Side-chain swaps in a nanobody designed against archaeal ribosomal protein eS4

The target is small ribosomal subunit protein eS4 from Archaea, possibly a single domain of it.

Target sequence: MSRKGENKKAKAISMPRAVHINRKGNFWAVKTKAGPHNKETSVSLGLVLRDYIGVAAVMKEAKHILNHGEVKVNGVVRADHQFPVGLFDTVAIEKQKLFYRVLLDDKGRLVIKQNEKDLKEKVIKVVKKVMTSKGIQATTNDGRTFMGLKANVGDSVKLALPEGKAGEVIEFKEGALAYITKGAHCSELAVVKQIVAASAKKEKLVKLAEGKEEFETIADNVFIIGKGKSVMADVE

Starting nanobody, numbered sequentially along the chain: QVQLVESGGALVQPGGSLRLSCAASGFTVKNAILRWYRQAPGKEREWVAGMNHNPDVTSYEDSVKGRFTISRDDARNTVYLQMNSLKPEDTAVYYCNVFLRRHYWGQGTQVTVSS

Computed backbone of the complex, before any changes:
């Protein structure tokens, strides 16, 4: 019996309760909440270790594990318990053969999904482009910036981990596979069927299909993850 | 109603062996990630050994690797830690741990390695 054959029951047992962080005196800038106004949420790495993964019973233990260089986020060792962890990030504790992808539950709260092996990629979404003195700068949902990236706002980019090099650009267009980040279909995969152009005061709308079911949401709730098939093999 | 009950801790001489048991109730060990921790006097609790829900995926702290073996008996719903070639620095209270939606711990069992 493979681990996939225990899909729903095993997933429910291993999935930690979502934690909503309204953190004073920590990193207010890294605080996130599940809700209609947030595109992305993040949670501190210390909380991931204690409350999501459970490899530490108290924060002092989480700090100890981090200080010994045992934890990688997106393939890079992180020692700061306040380091922000968000959607599609990877977390690995190789000594314990524990490997995770950060995803959302149906209410938009951060959850983790365990994998059998280390993950070598993530997807990021272009959320802003601005002209600078050195050219066009793109900013992505996880705070990275890129100069001269040939991608538009709403497009996604595959990142190779741990290097963080921008790879394949995944255009936000009809036929693309999307991960829904808010609303009634949060955490679901769907194919873009139609993009309704925005007016000056009206959000761009996207019509999507999941099997035979069609639904509509605003473009901000749509995270493109593949041209047809997900570029993250663990997210299907 | 999750419970973990450790047993098997004892006083042993250096080079000796012990087998710790952790009897679980309120959940099935087959589908859980189970860990052994230890805490020596004046020190922080440290991870010792872990077993993934796939029993072939095990891991050990470097200082115990090759000497300690984690295993489980699904029929008895019990997790074991076989400890061989014991050293004085292995002296500690040993805890079984599972994370389901929160951490659950047993009461601990004292292992003392002394001549």
């Amino acid at each position: 019996m493979s681990r996939k054959g225990e899909n729903k029951k095993a997933k429910a047992i291993s999935m930690p309760r979502a934690v909503h962080i309204n953190r004073k005196g920590n990193f207010w800038a890294v605080k996130t909440k599940a809700g209609p106004h947030n595109k992305e949420t993040s949670v501190s790495l210390g909380l991931v270790l204690r409350d999501y993964i459970g490899v530490a019973a108290v924060m002092k233990e989480a700090k100890h594990i981090l200080n010994h260089g045992e934890v990688k986020v997106n393939g890079v060792v992180r020692a700061d318990h306040q380091f922000p962890v968000g959607l599609f990030d990877t977390v690995a504790i190789e000594k314990q053969k524990l490997f995770y992808r950060v995803l959302l539950d149906d209410k938009g709260r951060l959850v983790i999904k365990q994998n059998e092996k280390d993950l070598k990629e993530k997807v990021i979404k272009v959320v802003k482009k601005v002209m600078t003195s050195k050219g066009i700068q793109a900013t992505t949902n996880d705070g990275r910036t890129f100069m001269g990236l040939k991608a538009n706002v709403g497009d996604s980019v595959k990142l190779a981990l741990p290097e963080g090099k921008a790879g394949e650009v995944i255009e936000f267009k009809e036929g693309a596979l999307a991960y829904i980040t808010k609303g009634a279909h949060c955490s679901e995969l769907a194919v873009v069927k139609q993009i309704v152009a925005a007016s000056a005061k009206k959000e761009k709308l996207v019509k999507l299909a999941e099997g035979k079911e069609e639904f509509e949401t605003i473009a901000d709730n749509v995270f493109i993850i593949g041209k047809g098939k997900s570029v993250m093999a663990d997210v299907e | 109603q999750v419970q973990l009950v450790e047993s098997g801790g004892a006083l042993v001489q250096p080079g000796g062996s012990l087998r710790l048991s952790c009897a679980a109730s309120g959940f099935t060990v087959k589908n859980a990630i189970l860990r052994w921790y230890r805490q020596a006097p004046g020190k922080e609790r440290e991870w010792v050994a872990g077993m993934n829900h796939n029993p072939d995926v095990t891991s050990y702290e470097d200082s115990v690797k090759g000497r300690f073996t984690i295993s489980r008996d699904d029929a008895r719903n019990t997790v074991y830690l076989q400890m061989n070639s014991l050293k004085p620095e292995d002296t500690a209270v040993y805890y079984c741990n599972v994370f389901l939606r929160r951490h659950y711990w047993g009461q601990g069992t004292q292992v003392t390695v002394s001549s």

All structures and binding effects described here come from computation, and none has been measured in a laboratory.

Round 1 applies p.Ile33Leu + p.Phe99Ile + p.Arg101Tyr to the starting binder, and predicted affinity is lower. Beforehand, binder Phe99 in CDR3 lies against target Asp51, Tyr52, Ile53 and Gly54. Binder Ile33 in CDR1 only grazes target Leu98 and Tyr100, and binder Arg101 has no consistent partner. The variant cannot be placed reliably, so its contacts are unknown. Loss of the broad phenyl ring is a plausible cause, though the swaps cannot be separated. The starting design remains the running best.

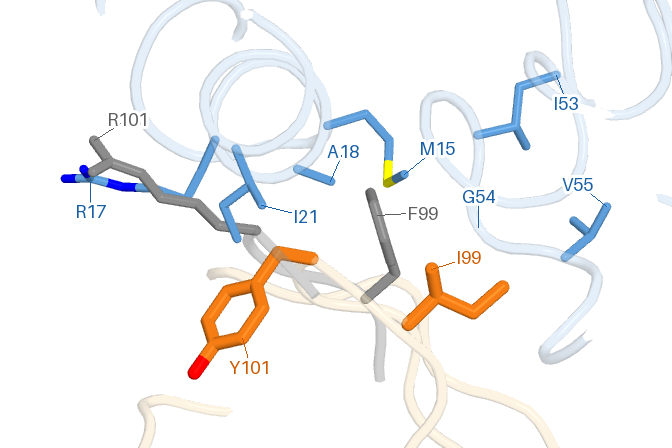
Binder swaps p.Phe99Ile + p.Arg101Tyr, with old side chains in gray, new ones in orange, and target residues, including Arg17, Ile53 and Gly54, in blue. Throughout, dashed lines are the polar contacts of just the one model drawn; the text follows the consensus of the predictions, so the two can differ.

In round 2, p.Val57Lys + p.Ser59Gln is predicted to destabilize the complex. In the running best, these CDR2 residues rest on target Lys97 and Gln96, respectively. No dependable binding mode emerges for the variant, but placing a lysine beside target Lys97 could turn a nonpolar contact into charge repulsion. Neither swap is kept.

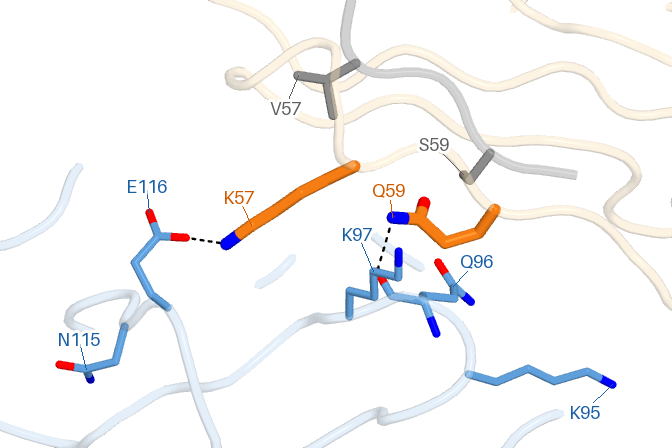
Binder swaps p.Val57Lys + p.Ser59Gln, shown with target Lys95, Gln96 and Lys97.

With p.Val57Leu + p.Phe99Tyr in round 3, predicted binding is much weaker. Both swaps are conservative: leucine adds a carbon where the binder meets target Lys97, and tyrosine adds a hydroxyl to the ring facing target Asp51 through Gly54. One or both sites may have little room to spare, although the variant's placement is too uncertain to show this. The pair is dropped.

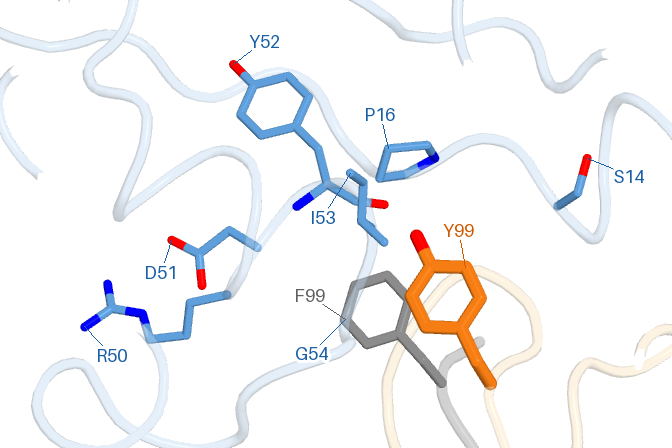
Binder swap p.Phe99Tyr, overlaid on the earlier design's pose, with target Arg50 through Gly54.

Round 4 tests p.Asn52Ile + p.Phe99Leu + p.Arg101Gly, for which predicted affinity is lower. Binder Asn52 in CDR2 originally just brushes target Lys97, Leu98 and Gln114, so binder Phe99 is the most engaged of the residues replaced. Leucine is hydrophobic but lacks a flat face, which may matter here. Without a trustworthy model of the new interface this remains an inference, and the running best is unchanged.

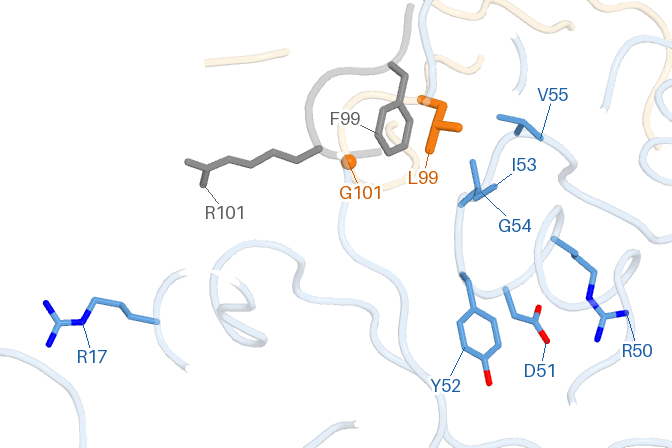
Binder swaps p.Phe99Leu + p.Arg101Gly, shown with target Arg17 and Arg50 through Val55.

The round 5 pair, p.His53Glu + p.Ser59Leu, weakens predicted binding. Before the swaps, binder His53 in CDR2 lightly touches target Gln114, and binder Ser59 sits against target Gln96. The variant adds a negative charge and a larger nonpolar side chain, and its position on the target is unresolved. The old contacts do not explain the loss, and both swaps are discarded.

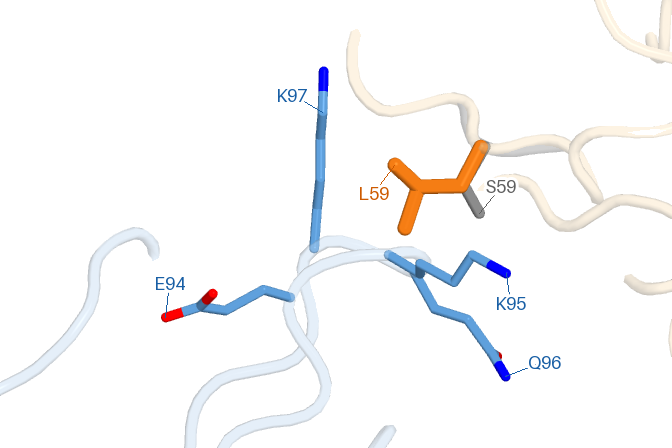
Binder swap p.Ser59Leu, overlaid on the earlier design's pose, with target Glu94 through Lys97.

Round 6 combines p.Ser59Tyr + p.Phe99Leu and is predicted to destabilize the complex greatly. A bulky ring replaces the small serine next to target Gln96, while the ring covering target Asp51 through Gly54 is removed. Crowding at one site and poorer coverage at the other could both contribute, but no reliable structure is available to distinguish them. Neither swap goes forward.

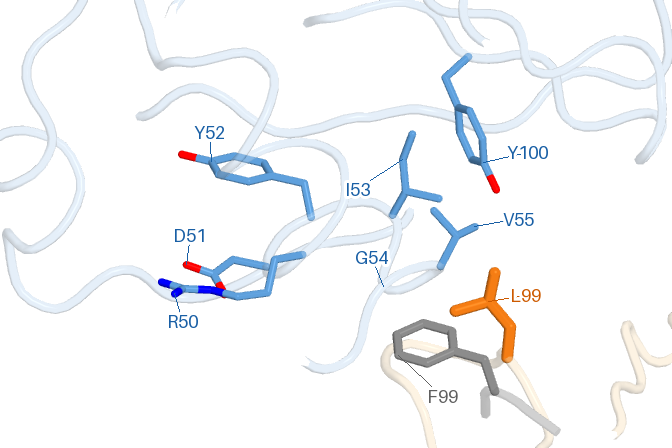
Binder swap p.Phe99Leu, shown with target Arg50 through Val55 and Tyr100.

For p.Phe99Asn alone, in round 7, predicted affinity is much lower. A short polar amide replaces the ring that spans target Asp51 through Gly54, and the binder no longer has a well-defined placement. This round isolates binder position 99, suggesting that the target patch, where a helix runs into a loop, favors a large nonpolar partner. A glycine such as target Gly54 can leave backbone exposed for a flat ring to lie on. The phenylalanine stays.

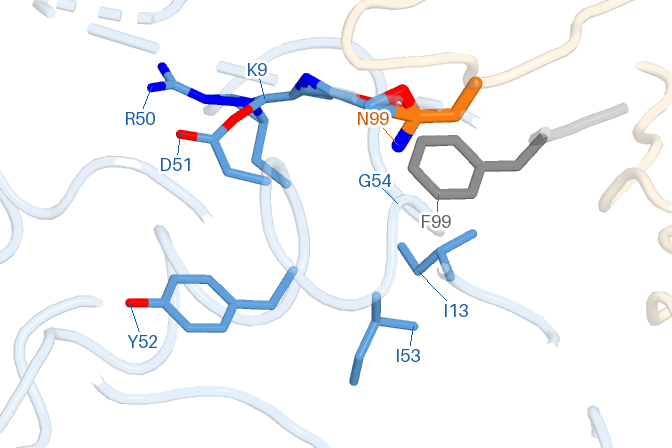
Binder swap p.Phe99Asn, shown with target Arg50 through Gly54.

Round 8 introduces p.Ile33Tyr, and predicted binding is about the same. Where isoleucine only skims target Leu98 and Tyr100, tyrosine settles against target Leu98, and the binder shifts. This CDR1 position appears to have room for a larger residue, but the closer contact brings no net predicted benefit. The running best keeps isoleucine.

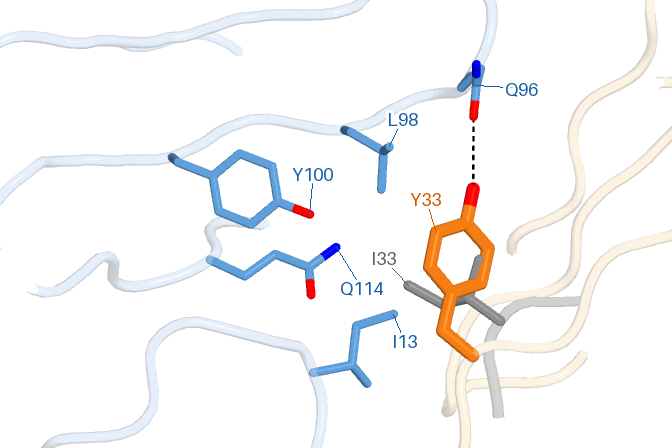
Binder swap p.Ile33Tyr, shown with target Gln96, Leu98 and Tyr100.

In round 9, p.Arg101Asn leaves predicted affinity essentially unchanged. The binder moves on the target, but neither side chain makes a lasting contact. The positive charge at this CDR3 position therefore seems to contribute little. The swap is not retained.

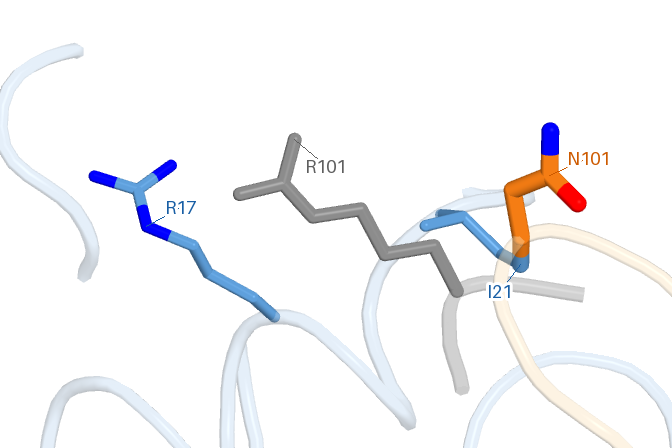
Binder swap p.Arg101Asn, shown with target Arg17 and Ile21.

Round 10 brings p.Ile33His + p.Phe99Gln, and predicted binding is far weaker. Both hydrophobic residues become polar, one near target Leu98 and the other over target Asp51 through Gly54. The new contacts cannot be assigned with confidence. The result resembles that of the lone amide in round 7, although histidine may share responsibility, and the pair is set aside.

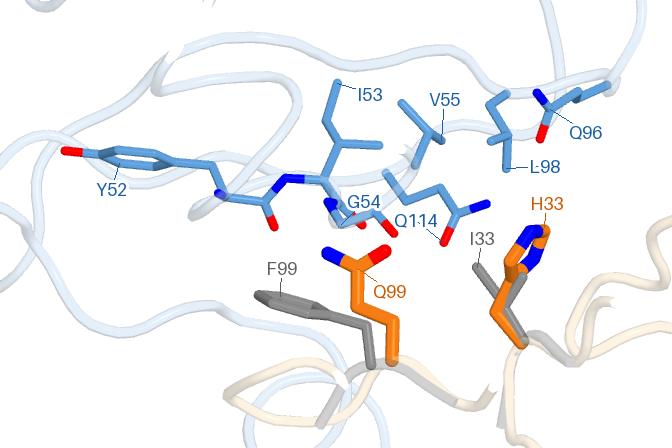
Binder swaps p.Ile33His + p.Phe99Gln, overlaid on the earlier design's pose, with target Tyr52 through Val55 and Leu98.

The swaps of round 11, p.Ile33His + p.Phe99Val, are predicted to destabilize the complex severely. Valine is nonpolar, but probably too short to cover the target surface that phenylalanine reaches. Again the binding geometry is uncertain, and the effect of histidine cannot be separated. The starting design is still the running best.

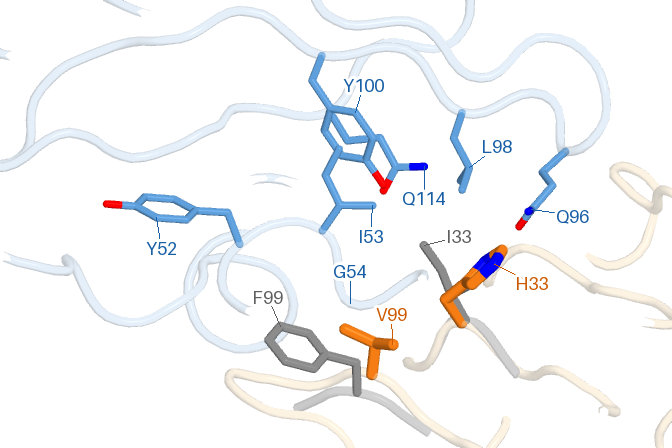
Binder swaps p.Ile33His + p.Phe99Val, overlaid on the earlier design's pose, with target Tyr52 through Gly54 and Leu98.

With p.Arg35Phe in round 12, predicted affinity is lower. Binder Arg35 in CDR1 leans on target Val55, whereas the variant finds no convincing placement. A hydrophobic ring might seem a natural partner for valine, so the loss suggests that this site prefers a flexible chain, a positive charge or both. The swap is rejected.

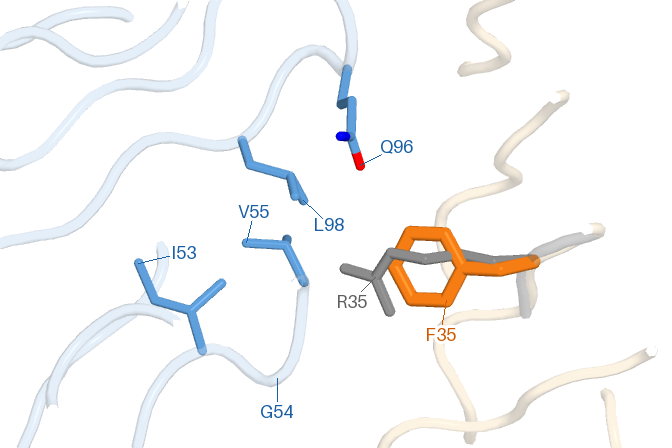
Binder swap p.Arg35Phe, overlaid on the earlier design's pose, with target Ile53, Gly54, Val55 and Leu98.

Round 13 applies p.Asn31Ser + p.Ile33Met + p.Arg35Lys, and predicted binding is stronger. Binder Lys35 preserves the contact with target Val55, and adds a hydrogen bond to that residue's backbone and a salt bridge with target Glu61. Binder Met33 also rests on target Val55, replacing the glancing contacts of isoleucine, while binder position 31 has no regular partner before or after. As the binder shifts, its framework Tyr37 meets target Ala57 and hydrogen-bonds to the backbone there, and binder Trp47 comes against target Glu61.

Lysine's flexible stem and compact charged tip seem suited to a site offering both a valine and an acid, which also fits the phenylalanine result. No single swap can be credited, however. All three enter the new running best.

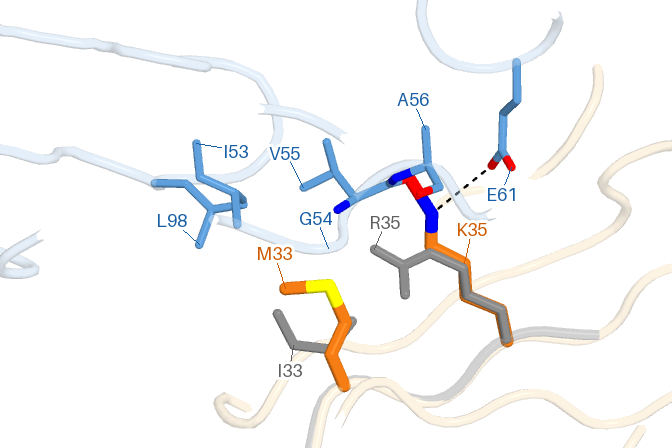
Binder swaps p.Ile33Met + p.Arg35Lys, with the old binder overlaid on the new pose, near target Val55, Glu61 and Leu98.

In round 14, p.Asn97Trp + p.Arg101Gly is predicted to stabilize the complex. Binder Asn97 in CDR3 scarcely reaches target Ala57, whereas tryptophan lies against it, plausibly burying the small methyl group under its indole ring. Glycine at binder position 101 gives up the faint contacts that arginine now makes with target Met15, Arg17 and Asp51. The binder shifts again: its His103 comes to rest on target Arg50, but loses its contact with target Gly54 and its hydrogen bond to the backbone of target Ala56. The separate contributions of the swaps are unknown, and both join the running best.

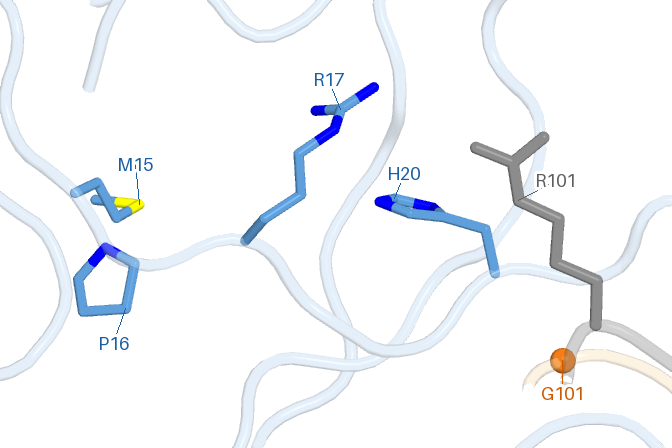
Binder swap p.Arg101Gly, shown with target Met15, Pro16, Arg17 and His20.

Round 15 tests p.Ser59Ile, and predicted affinity is much higher. In the running best, binder Ser59 no longer touches the target consistently. Isoleucine restores contact with target Gln96, and a salt bridge appears nearby between binder Asp56 and target Lys97. The branched side chain may fit against the methylene groups of the glutamine and steady CDR2. Glutamine, leucine and tyrosine at this binder position all featured in earlier losses, but alongside other swaps and on the starting design, so they do not show that only isoleucine fits. The swap is carried forward.

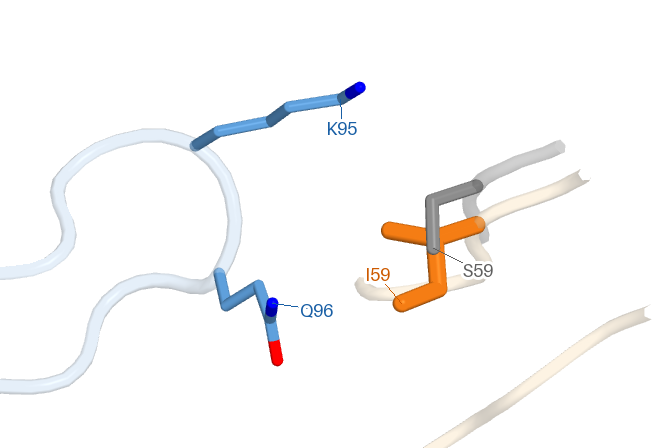
Binder swap p.Ser59Ile, shown with target Lys95 and Gln96.

For p.Asp56Tyr in round 16, predicted binding is weaker. Binder Asp56 pairs with target Lys97, while the neutral tyrosine finds no stable partner. The likeliest explanation is that the salt bridge is lost with nothing to replace it. Aspartate is retained.

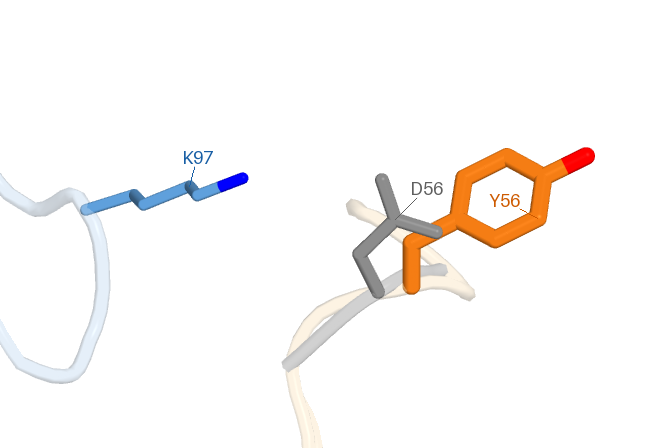
Binder swap p.Asp56Tyr, shown with target Lys97.

The best design overall is that of round 15, carrying p.Asn31Ser + p.Ile33Met + p.Arg35Lys + p.Ser59Ile + p.Asn97Trp + p.Arg101Gly. Its predicted affinity is much higher than that of the starting design, and its interface is modelled with confidence.

Final sequence: QVQLVESGGALVQPGGSLRLSCAASGFTVKSAMLKWYRQAPGKEREWVAGMNHNPDVTIYEDSVKGRFTISRDDARNTVYLQMNSLKPEDTAVYYCWVFLGRHYWGQGTQVTVSS

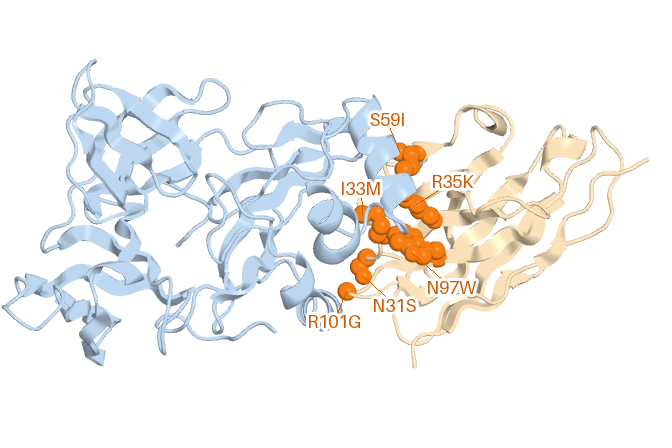
The whole final complex, with the target in pale blue, the binder in pale orange, and side chains that differ from the start as orange spheres.

The predictions favor a binder that surrounds the target loop from Gly54 to Ala57 and the helix end before it with largely nonpolar side chains. Binder Phe99 covers target Asp51 through Gly54, binder Met33 lies on target Val55 and Leu98, and binder Trp97 and Trp105 meet target Ala57. Polar groups complete this region: binder Lys35 and Tyr37 hydrogen-bond to the loop's backbone and engage target Glu61, binder His103 bonds to the backbone of target Arg50, and binder Glu44 pairs with target Lys60. At target Gln96 and Lys97, the favored arrangement combines the branched hydrophobic side chains of binder Val57 and Ile59, a hydrogen bond from binder Asn52 to the target backbone, and an acid at binder position 56.

The predictions argue against replacing binder Phe99, since every variant lacking it fares worse, although only asparagine is tested alone. They also disfavor aromatic rings in place of the charged residues at binder positions 35 and 56 and, less certainly, a positive charge at binder position 57. Binder position 101 appears to need no particular side chain.